The binder covered a largely helical surface of a DUF1569 domain-containing protein, where exposed aromatic and aliphatic side chains lay alongside lysines and acidic residues.

Target sequence: MKELNDLLNNLHSEISSFHKVNLAVSSGSVGWHIAHSLKTIDQTVMACKNSNPTEYQWHFNFKRFLFLSIAKKFPRGKAKAPKIVRPEGDISPETLALSFEKVRANLKNWESLDTNVHFPHPFFGDINKKETEKFLVLHTKHHWMIIKDILK

The starting design was a 69-residue minibinder with three helices: VDLLKFLAQLNYDDLTPEQKKRLERYGRLFAEFDFDAESDPEGRRRWIRLYADFDRWLQRVKKELEAAR

Modelled complex:
Amino acid sequence: MKELNDLLNNLHSEISSFHKVNLAVSSGSVGWHIAHSLKTIDQTVMACKNSNPTEYQWHFNFKRFLFLSIAKKFPRGKAKAPKIVRPEGDISPETLALSFEKVRANLKNWESLDTNVHFPHPFFGDINKKETEKFLVLHTKHHWMIIKDILK
Amino acid sequence: VDLLKFLAQLNYDDLTPEQKKRLERYGRLFAEFDFDAESDPEGRRRWIRLYADFDRWLQRVKKELEAAR
């Protein structure tokens, strides 16, 4: 989780740029990408905490294998974010700061969770604690790189 | 041969049952590696060997699919 925390610090450092947009890079603002990243982390961690570890069974999933194990990156502009992880309401420095506090609090006990906590991903299927860490790092890094390209 | 480009273009349903089963075994093996294992150089060497073995197998699959056209 060290890499995810470093990415969260990077996102936090750009809160003041929340309004900036570069349509050549993305239709979303810097603030949208921060909020989306935070909501994805929060929803995913909460889903893992609510899962029953005894029900987890590893299944092969080709898209998961391709993106998490081989490519280790996500393509840009190929899919819309699911509604559950789209930011809702106003995006401001104040709402982003509150979202960071919530995410950091929810990550506090992550290391103590059972190795077989899991969440259902719409493209990757059920992914366990280790695969979830990989997903969150890659997804957050993907949006961080977009933010950096917006601000160039 | 660009392994990532071939995998991205691969139609999974074109694989034989045996090819699917072996791909599943590779998928499980790759899933066991950590991104953050910088302090585990033996893990990195195992990953490199696994990737090379997978690449060789995938080249055979590519030839078999091309020959079946």
């Amino acid at each position: 989780m060290k890499e995810l925390n470093d990415l969260l610090n990077n996102l936090h450092s750009e809160i003041s740029s929340f309004h900036k947009v570069n349509l050549a890079v993305s239709s979303g603002s810097v603030g949208w990408h921060i909020a989306h990243s935070l909501k994805t982390i929060d929803q995913t961690v909460m889903a893992c905490k609510n899962s029953n570890p005894t029900e987890y069974q590893w299944h092969f999933n080709f898209k998961r294998f391709l993106f998490l194990s081989i490519a280790k990156k996500f393509p840009r502009g190929k899919a819309k974010a699911p509604k559950i992880v789209r930011p809702e309401g106003d995006i401001s420095p104040e709402t982003l700061a509150l979202s960071f506090e919530k995410v950091r609090a929810n990550l506090k006990n992550w290391e103590s969770l059972d190795t077989n906590v899991h969440f259902p991903h719409p493209f990757f299927g059920d992914i366990n604690k280790k695969e979830t860490e990989k997903f969150l790092v890659l997804h957050t890094k993907h949006h961080w790189m977009i933010i950096k390209d917006i601000l160039k | 041969v660009d392994l990532l480009k071939f995998l991205a273009q691969l139609n999974y349903d074109d694989l034989t049952p045996e090819q699917k089963k072996r791909l599943e075994r590779y998928g499980r093996l790759f899933a066991e590696f950590d991104f953050d294992a910088e302090s585990d150089p033996e893990g990195r060497r195992r990953w490199i060997r696994l990737y090379a073995d997978f690449d060789r197998w995938l080249q055979r699959v590519k030839k078999e699919l091309e020959a079946a056209r």

All structures and outcomes described here were computed, and none was confirmed by experiment. Each candidate carried one or more swaps made in the baseline, the best design up to that point, and was compared with it.

## Candidate 1: L7Y

The L7Y variant's predicted affinity for the target decreased. Leu7, in the binder's first helix, had rested against target Phe62 and Ile70, whereas the tyrosine variant could not be placed reliably on the target. A longer, more rigid side chain ending in a hydroxyl may have fitted this hydrophobic spot poorly. Leu7 was retained.

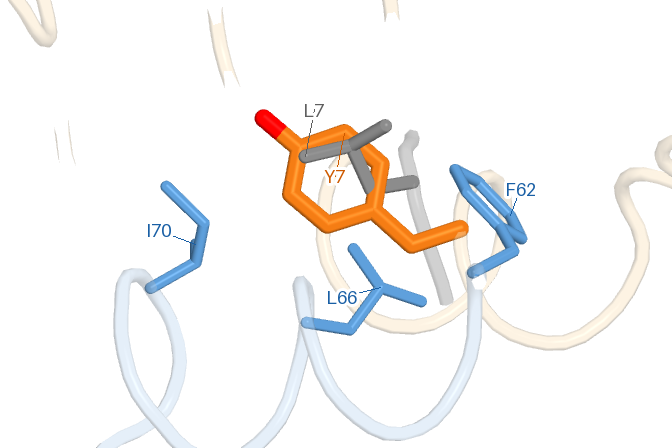
The L7Y swap beside target Phe62, Leu66 and Ile70, with the old side chain in gray, the new one in orange and target residues in blue. These views use one predicted model apiece and draw its polar contacts as dashes; the description keeps to bonds found in a majority of the models.

## Candidate 2: F35A

One would expect the F35A variant to bind the target more tightly than the baseline did. Binder Phe35, in the loop after the second helix, had leaned on target Lys134, while the alanine made no consistent contact. The gain despite a lost contact suggested that the bulky ring had hindered the loop from settling against this charged part of the target. F35A was carried forward.

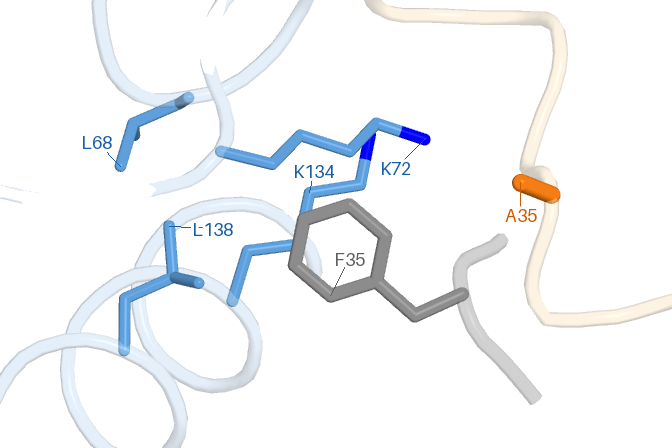
The F35A swap with target Leu68, Lys72, Lys134 and Leu138.

## Candidate 3: D55S

D55S was predicted to give a better binder than the baseline. Neither aspartate nor serine at this position in the binder's third helix had a lasting contact with the target, so the contacts did not explain the improvement. The swap, which removed a negative charge, joined the baseline.

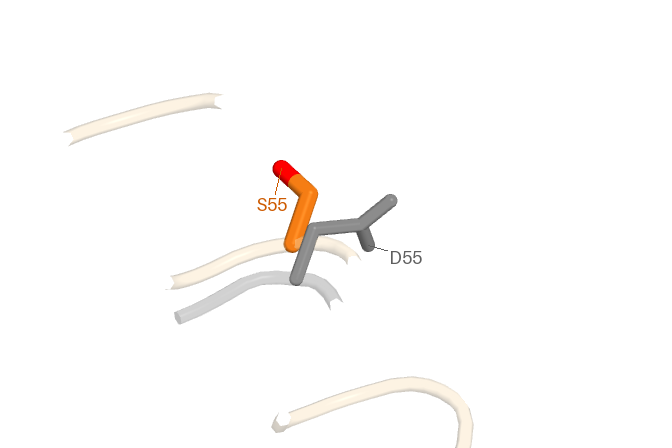
The D55S swap, with no target residue near enough to be drawn.

## Candidate 4: S39R

Benchmarked against the baseline, the S39R variant ranked higher for predicted binding. Ser39, in a binder loop, had not engaged the target, but arginine lay against target Glu3 and formed a salt bridge with target Asp6. A long, positively charged side chain complements such an acidic patch and may have helped in this design, although the presence of a salt bridge does not show how much it contributes. Arg39 was kept.

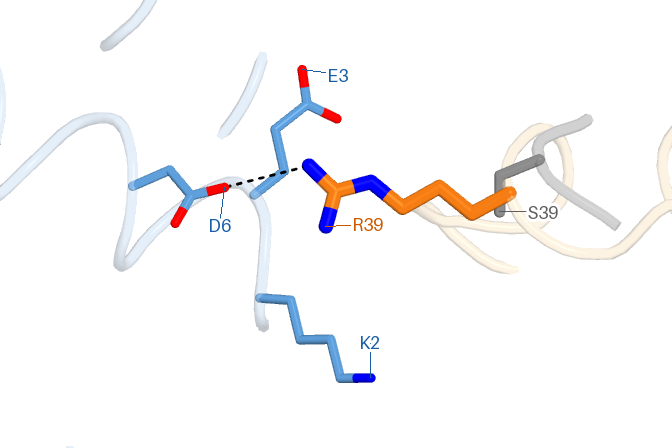
The S39R swap with target Lys2, Glu3 and Asp6.

## Candidate 5: E24Q and Y51L

In this model, E24Q and Y51L together appeared to leave the binder far worse at binding the target. Binder Glu24, in the second helix, had contacted target Phe60, and binder Tyr51, in the third, had covered target Ile70. The variant had no dependable modelled position on the target. Leucine may have failed to replace the broad tyrosine ring over Ile70, but neither swap was tested alone. Both were discarded.

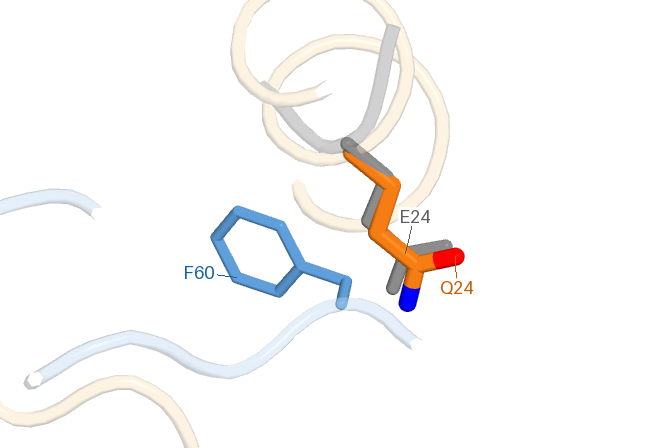
The E24Q swap with target Phe60.

## Candidate 6: E24Q and W47Y

The variant with E24Q and W47Y was predicted to bind less avidly than the baseline. Binder Gln24 met target Phe60 as the glutamate had. In the binder's third helix, Tyr47 preserved the tryptophan's contact with target Lys72 and added a hydrogen bond to the backbone of target Ser69. These contacts did not account for the decline, and the pair was not adopted here. Because this candidate shared E24Q with the previous one, the larger loss there tentatively pointed to Y51L.

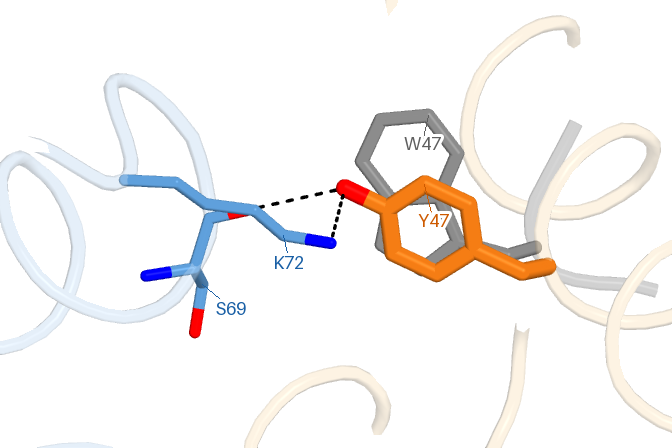
The W47Y swap with target Ser69 and Lys72.

## Candidate 7: L4V and F54L

With L4V and F54L, the binder's computed affinity increased. In its first helix, Leu4 had touched target Ala71, and valine reached both Ala71 and Ile70. In its third helix, Leu54 kept the phenylalanine's contacts with target Phe65 and Ile70. Both swaps reduced bulk while preserving hydrophobic character, which may have let the helices sit more snugly around Ile70. Their contributions could not be separated, and both entered the baseline.

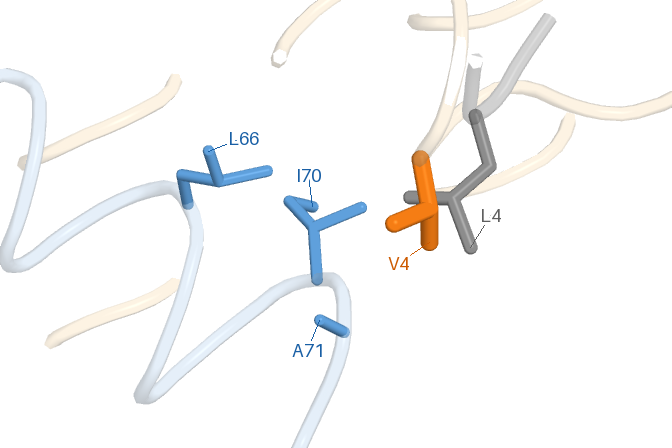
The L4V swap with target Leu66, Ile70 and Ala71.

## Candidate 8: L23M

The L23M variant would be expected to bind about as tightly as the baseline. Leu23, in the binder's second helix, had nestled among target Phe60, Phe62 and Phe65. Methionine kept Phe60 and Phe65 but lost Phe62, and binder Leu7 lost a contact with target Phe65. The aromatic cluster apparently tolerated a more flexible hydrophobic residue of similar size, without benefiting from it. Leu23 stayed.

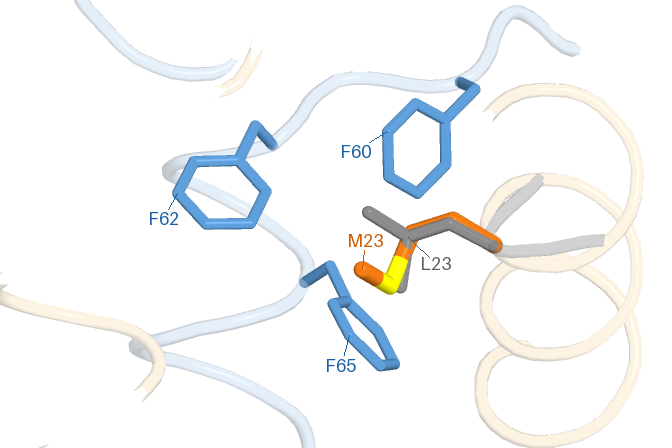
The L23M swap with target Phe60, Phe62 and Phe65.

## Candidate 9: L10W

L10W gave what was predicted to be a poorer binder than the baseline. Leu10, in the loop after the binder's first helix, had lain against target Phe62. Tryptophan found no stable contact, and binder Leu7 again lost touch with target Phe65. The large indole ring was perhaps unable to occupy the space that leucine had filled, despite having an aromatic partner nearby. The swap was dropped.

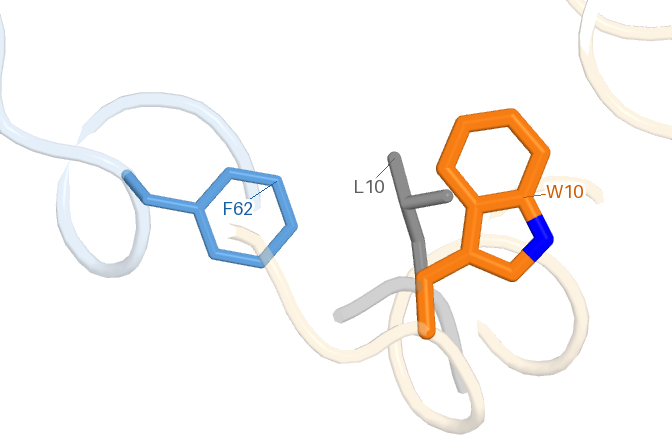
The L10W swap with target Phe62.

## Candidate 10: E24Q and W47Y

Against the baseline that now included L4V and F54L, the E24Q and W47Y pair ranked higher for modelled binding. The local contacts matched those of candidate 6: binder Gln24 stayed on target Phe60, while binder Tyr47 remained against target Lys72 and gained a hydrogen bond to the Ser69 backbone.

Those contacts alone therefore could not explain the reversal. The two baselines differed only at binder positions 4 and 54, so the smaller side chains there may have altered the fit enough for the pair to become useful. Both swaps were carried forward, although neither could be credited individually.

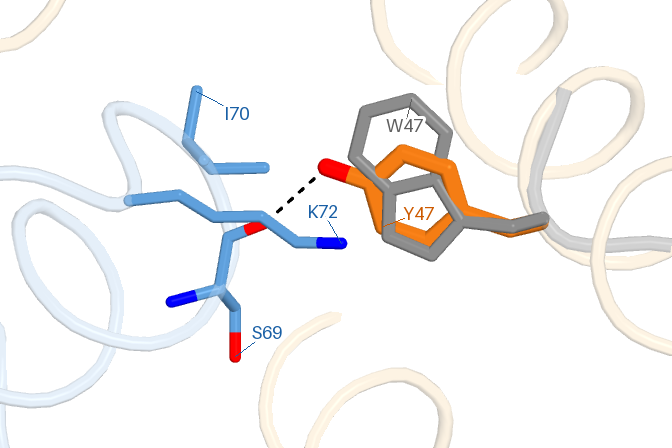
The W47Y swap with target Ser69, Ile70 and Lys72.

## Candidate 11: L3V

In the model, L3V seemed to leave the binder no better or worse at binding. Leu3, in the binder's first helix, had sat against target Ile70, which the shorter valine only grazed. Meanwhile, binder Tyr26 gained a contact with target Phe65, possibly offsetting that loss. The baseline kept Leu3.

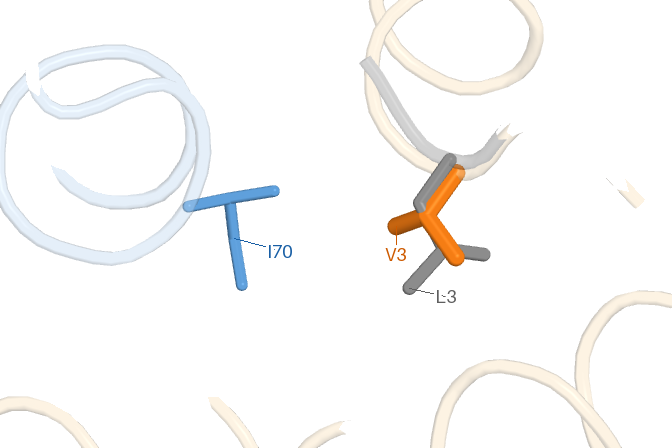
The L3V swap with target Ile70.

## Candidate 12: V1F

The V1F variant was expected to bind the target more avidly than the baseline. Neither valine nor phenylalanine at the binder's amino terminus made a persistent contact with the target, so the interface offered no direct explanation. Phe1 became part of the baseline.

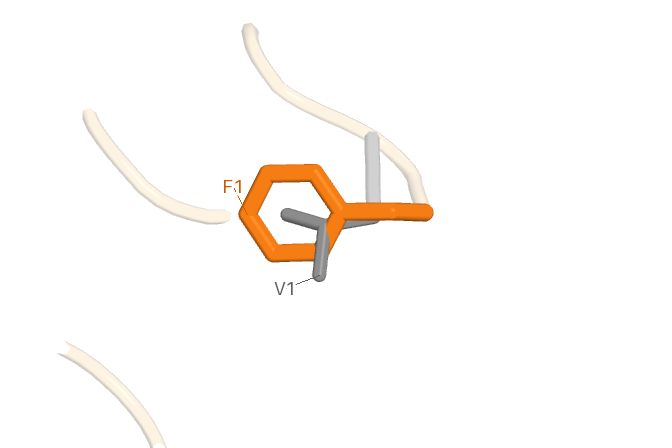
The V1F swap, with no target residue close enough to appear.

## Candidate 13: L7K

The L7K variant's predicted affinity fell sharply. In the baseline, binder Leu7 was surrounded by target Phe62, Phe65, Leu66 and Ile70, and with lysine there the complex could not be modelled with confidence. Burying a charge among these nonpolar side chains would probably be costly. Together with L7Y, the result suggested that the site needed a compact, nonpolar residue. Leu7 remained.

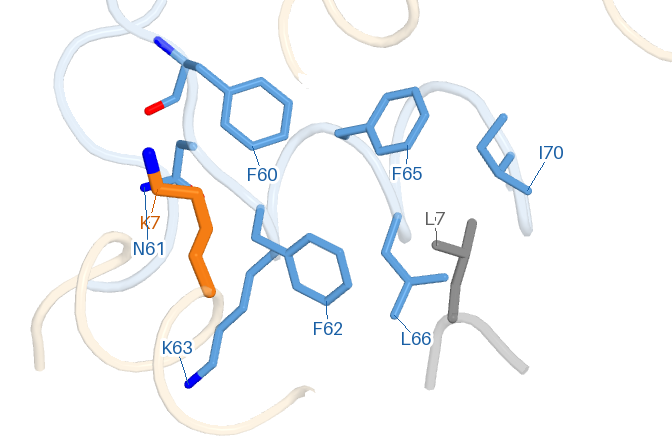
The L7K variant laid onto the earlier design's pose, with target residues including Phe62, Phe65, Leu66 and Ile70.

## Candidate 14: F30S

One would expect the F30S variant to bind far more weakly than the baseline. Phe30, in the binder's second helix, had spanned target Phe65, Ser69 and Ile70. Serine kept the Phe65 contact and a backbone hydrogen bond to target Lys134, and it formed a hydrogen bond with Ser69. However, it no longer reached Ile70, and binder Leu7 parted from target Phe65 and Leu66. The new polar bond apparently could not make up for the ring's hydrophobic coverage. Phe30 was retained.

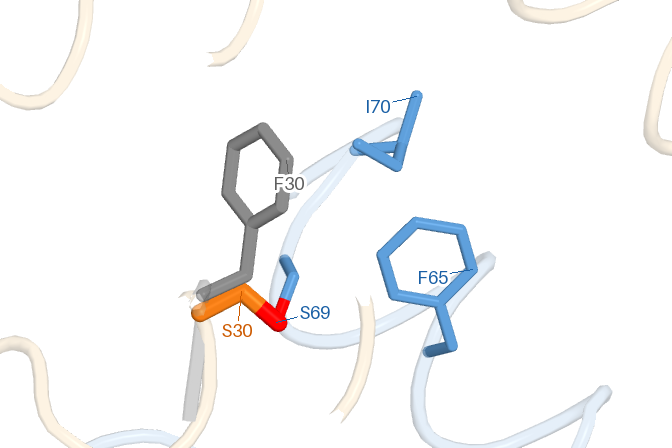
The F30S swap with target Phe65, Ser69 and Ile70.

## Candidate 15: E32P

E32P was computed to make the binder poorer than the baseline. Glu32, at the end of the binder's second helix, had made a backbone hydrogen bond to target Lys130, which proline merely brushed. Neighbouring contacts also shifted. Binder Asp34 gained a backbone hydrogen bond to target Lys72, binder Ala35 traded target Glu133 for Val137, binder Asp36 met target Glu3, and binder Ala31 lost target Glu131. Proline restricts backbone geometry and may have pushed the helix end and loop into a less favorable arrangement. The swap was rejected.

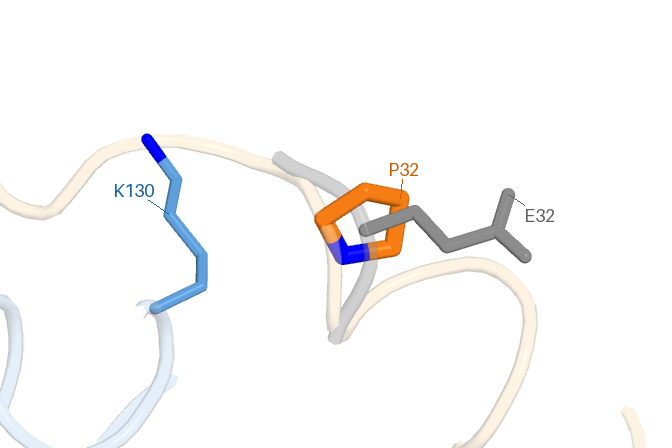
The E32P swap with target Lys130.

## Candidate 16: R39S

Set against the baseline, the R39S variant ranked about equally for predicted binding. Returning this binder loop position to serine removed the contact with target Glu3 and the salt bridge with Asp6, but it also withdrew a positive charge from beside target Lys2. Attraction and repulsion may have roughly cancelled in this baseline, or the swaps adopted since candidate 4 may have made the arginine dispensable. Arg39 was left in place.

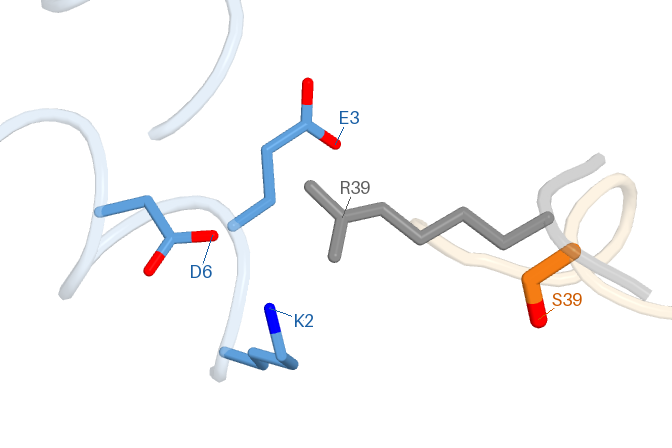
The R39S swap with target Lys2, Glu3 and Asp6.

## Final design

The best design overall was candidate 12, which combined V1F, L4V, E24Q, F35A, S39R, W47Y, F54L and D55S. It ranked far above the starting design for predicted binding, and its interface was modelled with confidence.

Final sequence: FDLVKFLAQLNYDDLTPEQKKRLQRYGRLFAEFDADAERDPEGRRRYIRLYADLSRWLQRVKKELEAAR

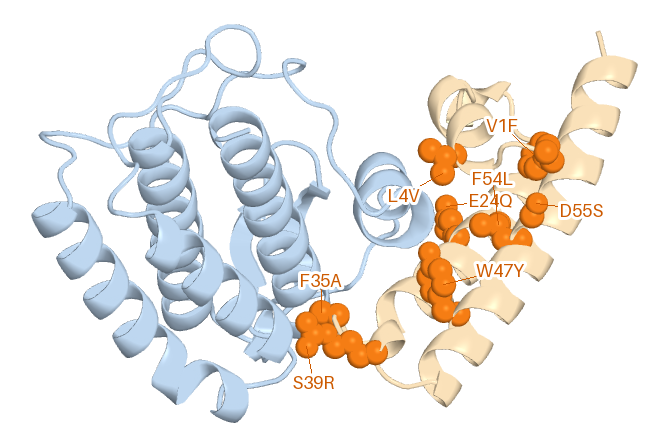
The whole final complex, with the target in pale blue, the binder in pale orange and the side chains that differ from the start as orange spheres.

## What the predictions favored

The predictions favored close hydrophobic coverage of target Phe60, Phe62, Phe65, Leu66 and Ile70. On the binder, this meant above all leucine at position 7 and phenylalanine at 30, supported by leucine at 10, leucine or methionine at 23, and probably tyrosine at 51. Position 3 accepted leucine or valine. Smaller hydrophobic residues at 4 and 54 were favored as a pair, and Gln24 with Tyr47 helped only once that pair was present.

Beside this patch, binder residues 30 to 33 made backbone hydrogen bonds to target Lys130 and Lys134, and alanine was preferred to phenylalanine at position 35. Binder Asp34, Glu38 and Arg39 formed salt bridges with target Lys130, Lys72 and Asp6, respectively, although the acidic residues were never varied and the arginine's benefit depended on the baseline. Binder Phe1 and Ser55 were favored for reasons the contacts did not reveal.

The predictions argued against lysine or tyrosine at binder position 7, tryptophan at 10, a small polar residue at 30 and proline at 32. In particular, they disfavored giving up hydrophobic coverage of the central patch in exchange for a hydrogen bond.